The target is spore coat protein I from Clostridium botulinum CFSAN001627.

Target sequence: MDNNDIWVIDFDKCKYDYCALDISYCLRRLLRRDGTKWNVELTINFLNQYEKYNTLTIDDYKYILSYLAFPQKYWKISRDYYANISKCNKKAFMSLIEKAVVQHEDQLTFARKFTEYIEFKFGVKL

Starting minibinder sequence: MPRKRRKKRKKALIKFLKSFEGQLKFLKKLLKNLKKKFPNGKIVKLFAKFLKKMEEIEKFIKKVVKK

Every structure and outcome here is a computed prediction, and none has been tested by experiment.

The first step makes two swaps in the binder, Leu46Gln/Val65Ile. Both sit on its second helix, where Leu46 rests against target Met94, Ile97 and Glu98, while Val65 only grazes target Lys62 and Ser66. Is the pair predicted to help or harm binding?

It harms it badly, so the starting design remains the incumbent, the best so far. The variant cannot be placed reliably on the target. A polar amide probably suits the greasy Met94 and Ile97 poorly, though the two swaps cannot be judged separately.

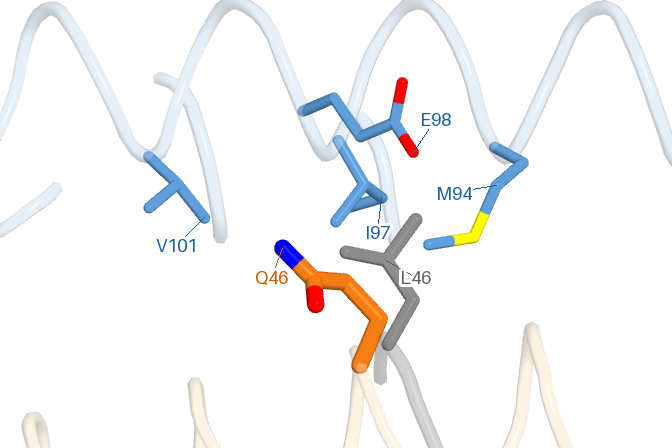
Leu46Gln is shown with the old side chain in gray, the new in orange, and target Met94, Ile97, Glu98 and Val101 in blue. Only one of the repeated predictions is pictured each time, with dashes for its possible hydrogen bonds; only those that persist from model to model count as bonds in the text.

Further along that helix, binder Phe60 lies against target Leu108, Ala111 and Arg112. Is Phe60Leu a gain or a loss for predicted binding?

Seemingly a large loss, and the incumbent stays. No dependable bound arrangement emerges. The smaller leucine may cover too little of this patch to hold the starting design in place, although that need not make a ring essential here.

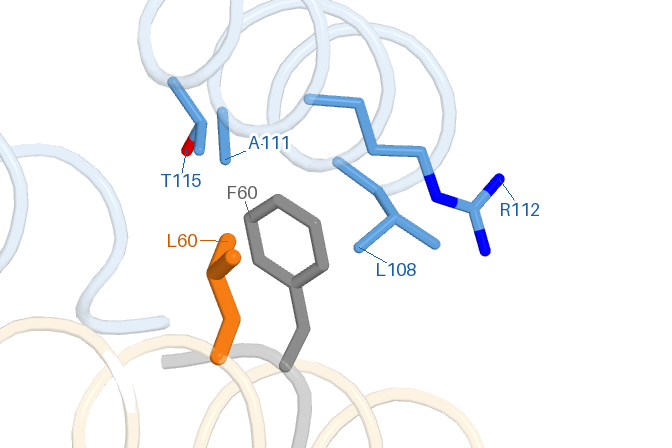
Phe60Leu is shown with target Leu108, Ala111, Arg112 and Thr115.

Binder Ile57, also on the second helix, nestles among target Ala69, His104 and Gln107. True or false: with Ile57Asn, the binder is expected to bind less well than the incumbent?

True, far less well, and the swap is dropped. The modelled complex is too uncertain to supply contacts. Asparagine likely gives up hydrophobic packing while bringing an amide that is costly to take out of water.

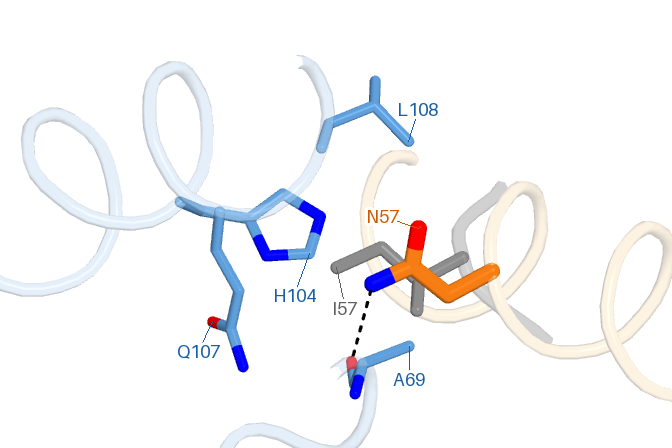
Ile57Asn appears among target Ala69, His104, Gln107 and Leu108.

Leu46Gln/Lys49Glu alters the binder leucine beside target Met94, Ile97 and Glu98, and reverses the charge of a lysine that leans on target Val101. Is this predicted to improve on the incumbent?

No, it is a long way backward, again without a trustworthy placement. Both rejected variants containing Gln46 fare very poorly, which casts suspicion on that swap, though each has a companion that could contribute.

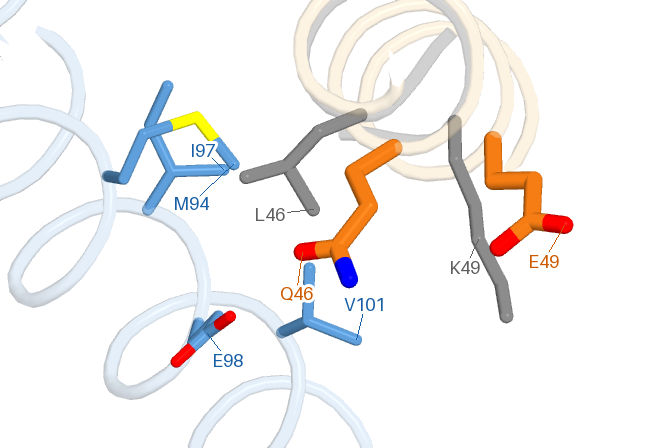
Leu46Gln/Lys49Glu is drawn with target Met94, Ile97, Glu98 and Val101.

On the binder's first helix, Leu34 only just reaches target Tyr81. Does Leu34Phe help or harm modelled binding?

It helps, and the variant becomes the incumbent. Phe34 settles against target Tyr81 and Phe93, suggesting that the larger ring fills an aromatic recess that leucine leaves partly empty. Nearby, binder Phe38 gains contact with target Ile85, while binder Phe26 loses target Tyr82.

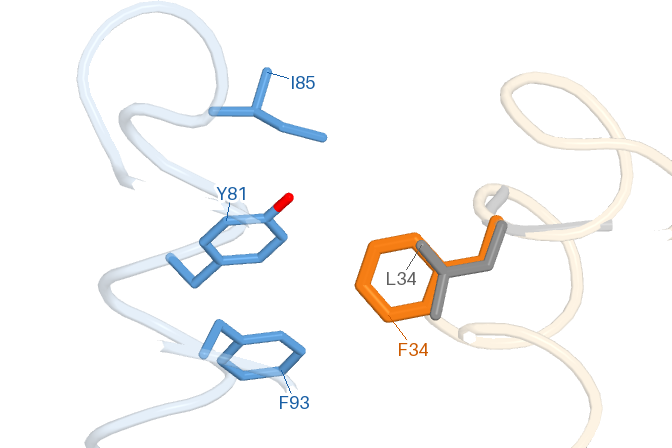
Leu34Phe is shown with target Tyr81, Ile85 and Phe93.

Binder Ile43, early in the second helix, touches target Lys90, Phe93 and Met94. Would you expect Ile43Leu to be a gain or a loss for binding?

A gain, by the prediction, and Leu43 is carried forward. It touches the same three residues, so its contacts do not explain the result. Moving the side chain's branch away from the backbone may ease the fit or favor the helix.

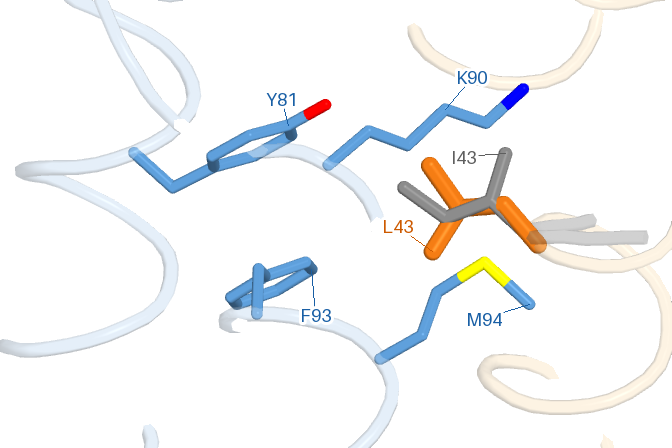
Ile43Leu appears beside target Tyr81, Lys90, Phe93 and Met94.

Binder Lys63, late in the second helix, makes no lasting contact with the target. True or false: Lys63Arg weakens predicted binding relative to the incumbent?

False; it is modelled to bind about as well, and Lys63 stays. Arginine forms a hydrogen bond to the backbone of target Leu126, but such a bond at the rim probably does little more than replace one to water.

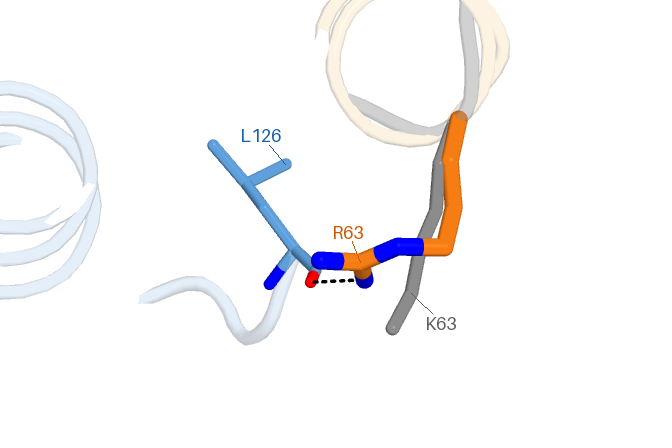
Lys63Arg is drawn with target Leu126.

The next step is Phe16Leu/Phe20Ile/Phe60Leu. On the binder's first helix, Phe16 meets target Tyr63, Ser66, Tyr67 and Gln72, and Phe20 meets target Ser66, Phe70 and Gln72. Binder Phe60 covers target Leu108, Ala111 and Arg112. Is replacing all three rings predicted to be an improvement?

Yes, and all three swaps enter the incumbent. Leu16 keeps target Tyr63, Ser66 and Tyr67, Ile20 keeps Phe70, and Leu60 keeps Ala111. Binder Ala12 and Leu24 now reach target Tyr63 and Phe70 respectively, so smaller side chains may let the first helix seat more snugly. No single swap can take the credit. Phe60Leu alone is very damaging in the starting design, so its effect seems to depend on the surrounding sequence.

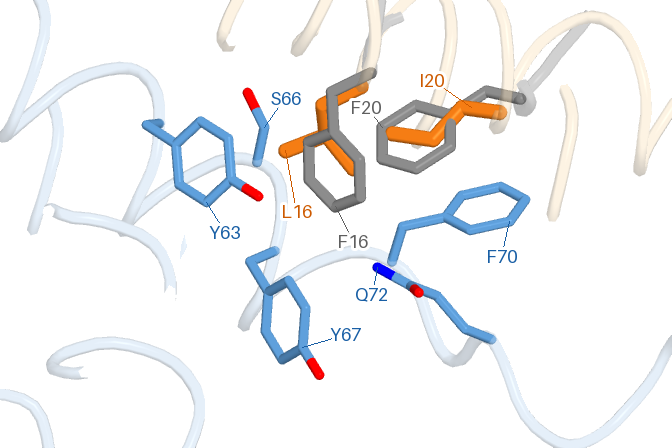
Phe16Leu/Phe20Ile is shown with target Tyr63, Ser66, Tyr67, Phe70 and Gln72.

Binder Lys10, on the first helix, merely brushes target Asp59. Does Lys10Ala help or harm computed binding?

Neither, really, and the incumbent stands. Alanine's contact with Asp59 is just as faint. Despite their opposite charges, the lysine and aspartate apparently contribute little as a pair.

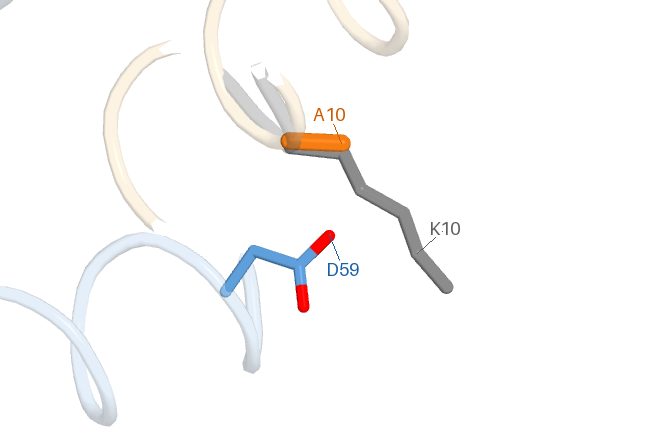
Lys10Ala appears with target Asp59.

Phe34Leu/Met54Leu changes the binder ring that touches target Tyr81, Tyr82 and Phe93, along with a second-helix methionine lying against target Phe70 and Pro71. Is that a gain or a loss for predicted binding?

Seemingly a loss, and neither swap is kept. Leu54 retains both partners, but Leu34 trades the aromatic cluster for target Ile85, which binder Lys37 and Phe38 cease to touch. Since Leu34Phe helps on its own, losing that ring is the likelier cause.

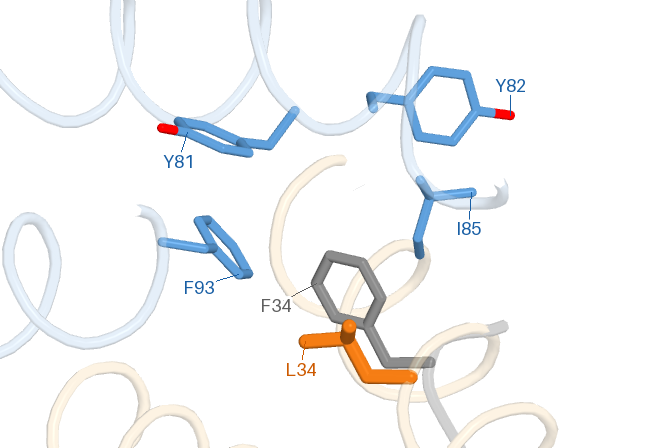
Phe34Leu is drawn with target Tyr81, Tyr82, Ile85 and Phe93.

Toward the end of the binder's first helix, Asn33 contacts target Tyr82 and Lys37 contacts target Ile85. True or false: Asn33Val/Lys37Leu is predicted to bind less well than the incumbent?

False; the two come out about level, so the incumbent holds. Val33 still meets Tyr82, while Leu37 hardly reaches Ile85. Extra hydrophobicity probably earns little here because it brings no closer packing.

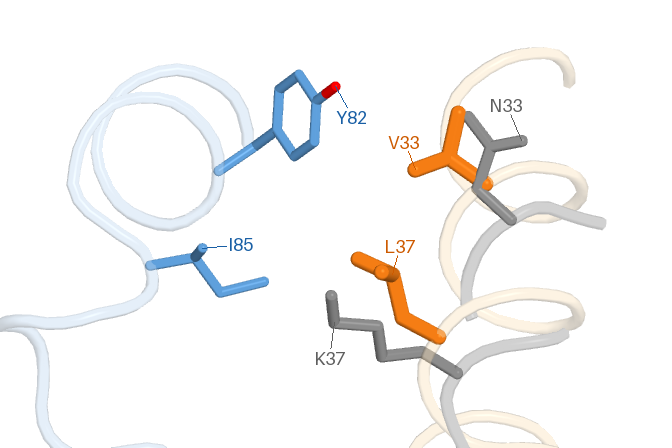
Asn33Val/Lys37Leu is shown with target Tyr82 and Ile85.

Now take Leu30His/Leu46Phe/Lys49Leu. Binder Leu30 lies against target Ser78 and Tyr82, binder Leu46 against Met94, Ile97 and Glu98, and binder Lys49 against Val101. Is the variant predicted to improve on the incumbent?

No, it falls far behind and is discarded. His30 touches target Tyr82 and hydrogen-bonds to it through its own backbone, but loses Ser78. Leu49 keeps target Val101, whereas Phe46 loses Ile97, and neighboring binder Phe47 parts from target Phe93 and Ile97. A bulky ring at 46 may pry the helix off this hydrophobic patch, though the other swaps could share the blame.

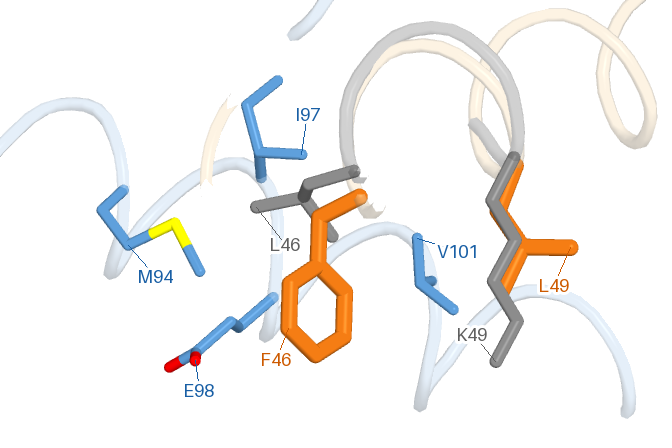
Leu46Phe/Lys49Leu appears with target Met94, Ile97, Glu98 and Val101.

Leu30Phe enlarges just the first-helix leucine that faces target Ser78 and Tyr82. Does it help or harm predicted binding?

Neither, really, and Leu30 remains. The ring keeps both partners and adds target Trp75 and Arg79. The contacts do not explain why this wider reach brings no benefit.

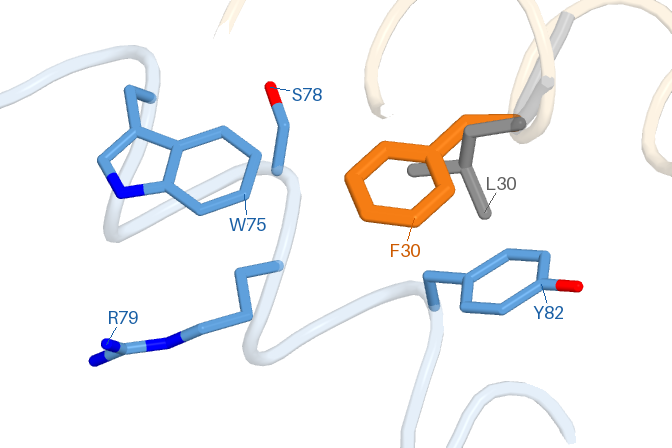
Leu30Phe is drawn with target Trp75, Ser78, Arg79 and Tyr82.

Binder Leu60 rests on target Ala111. Is Leu60Met a gain or a loss for modelled binding?

Seemingly a wash, leaving the incumbent in place. Methionine likewise touches only Ala111, so the two similarly sized hydrophobic side chains appear to do the same job.

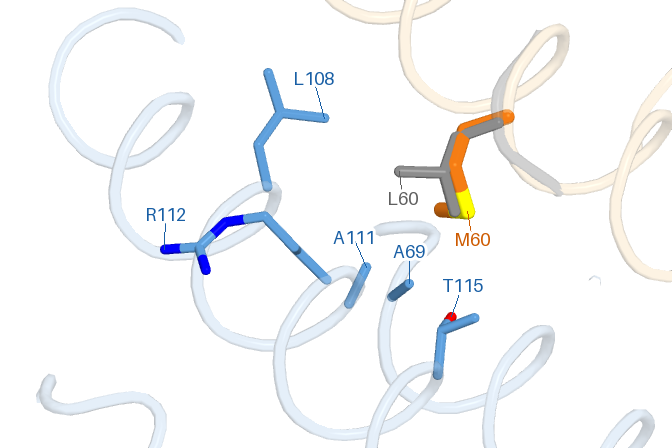
Leu60Met is shown with target Ala69, Leu108, Ala111, Arg112 and Thr115.

Phe26Glu/Met54Thr puts a polar residue on each binder helix. Phe26 lies against target Trp75 and Arg79, and Met54 against target Phe70 and Pro71. True or false: the variant is predicted to bind less well than the incumbent?

False; its predicted binding is better, and both swaps are adopted. Glu26 keeps both partners and adds a hydrogen bond to Trp75, while Thr54 still meets Phe70 and Pro71. Binder Phe50 also gains target Pro71. A carboxylate plausibly suits the tryptophan's ring NH and the nearby positive arginine, but neither swap is tested alone.

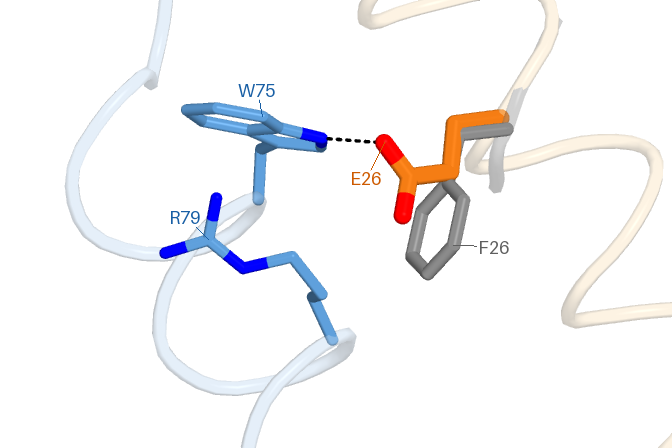
Phe26Glu appears beside target Trp75 and Arg79.

Binder Ala12, on the first helix, sits against target Tyr63. Is Ala12Arg predicted to be an improvement?

No, it is roughly equal, and alanine stays. Arginine only skims Tyr63; its long, flexible chain may turn toward water, where it would neither add nor cost much.

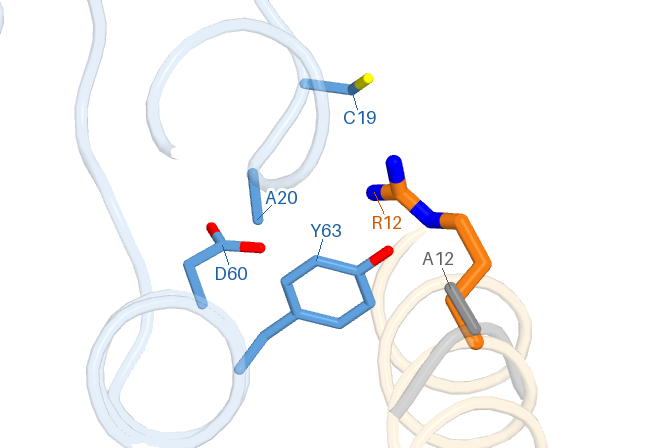
Ala12Arg is drawn with target Cys19, Ala20, Asp60 and Tyr63.

Binder Leu30 touches target Ser78 and Tyr82, while Phe38, in the loop between the binder's helices, touches target Ile85 and Lys90. Does Leu30Ile/Phe38Tyr help or harm computed binding?

Neither, and the incumbent is unchanged. Ile30 preserves leucine's contacts, while Tyr38 makes only glancing contact with target Tyr81, Ile85 and Lys90. Both positions may tolerate modest changes, or the two effects may cancel.

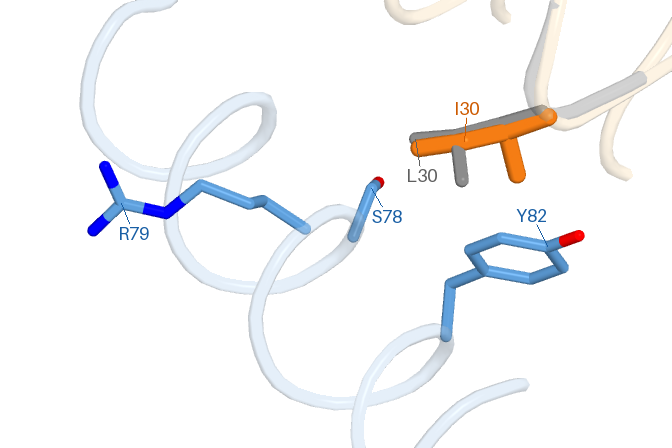
Leu30Ile is shown with target Ser78, Arg79 and Tyr82.

Consider Phe38Leu/Phe50Tyr/Ile57Leu. Binder Phe38 meets target Ile85 and Lys90; binder Phe50 sits among Pro71, Tyr74, Ile97 and Ala100; and binder Ile57 touches Ala69, His104, Gln107 and Leu108. Is this step a gain or a loss for predicted binding?

Seemingly a loss, and it is set aside. Leu38 loses target Lys90, Tyr50 loses target Pro71, and Leu57 exchanges target Ala69 for Pro71. Tyrosine's hydroxyl may sit poorly in a largely nonpolar pocket, but the altered shapes at 38 and 57 could matter as much.

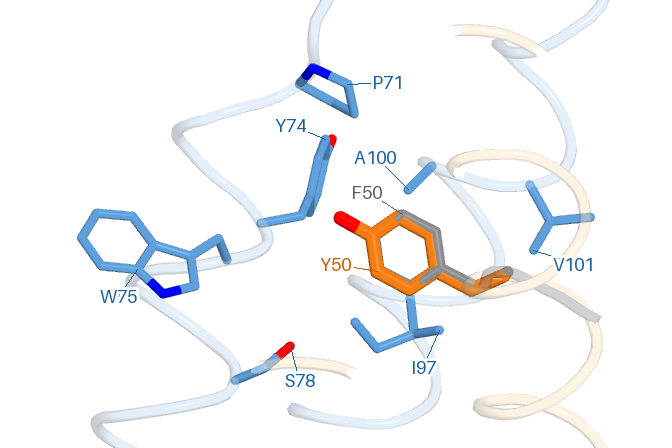
Phe50Tyr appears among target Pro71, Tyr74, Trp75, Ser78, Ile97, Ala100 and Val101.

The best design overall carries Phe16Leu/Phe20Ile/Phe26Glu/Leu34Phe/Ile43Leu/Met54Thr/Phe60Leu and is predicted to bind far better than the starting design.

Final sequence: MPRKRRKKRKKALIKLLKSIEGQLKELKKLLKNFKKKFPNGKLVKLFAKFLKKTEEIEKLIKKVVKK

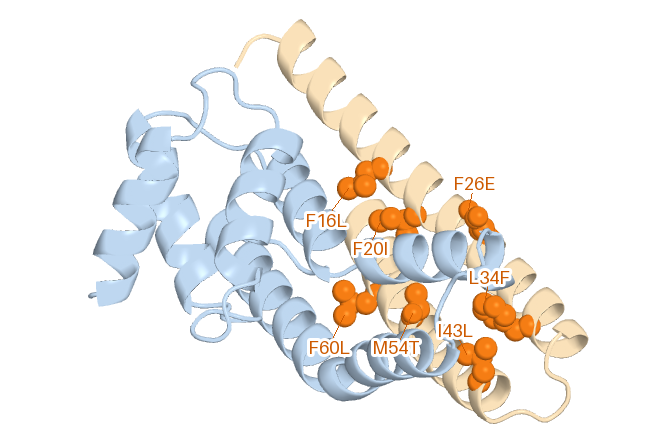
The whole final complex shows the target in pale blue and the binder in pale orange, with side chains that differ from the start as orange spheres.

Against this target, the predictions favor two helices presenting a closely fitted, mostly hydrophobic face. The clearest preferences, each shown by a single swap, are phenylalanine at binder position 34, against target Tyr81 and Phe93, and leucine at 43, against target Lys90, Phe93 and Met94. Binder Leu46, Phe47 and Phe50 surround target Ile97, and binder Ile57 extends the nonpolar face to target Ala69 and His104.

With support only from combined swaps, the predictions also favor aliphatic side chains at binder 16 and 20, along target Tyr63 to Phe70, and glutamate at 26, beside target Trp75 and Arg79, together with threonine at 54. Binder position 30 accepts leucine, isoleucine or phenylalanine. Position 60 accepts leucine or methionine in the improved design, though leucine is very costly in the starting one. The swaps tried at binder 10, 12, 33, 37 and 63 make little difference.

Above all, the predictions argue against asparagine at binder 57 and against giving up the ring at 34. Less certainly, since other swaps accompany them, they disfavor glutamine or phenylalanine at 46, histidine at 30, tyrosine at 50 and replacing Lys49.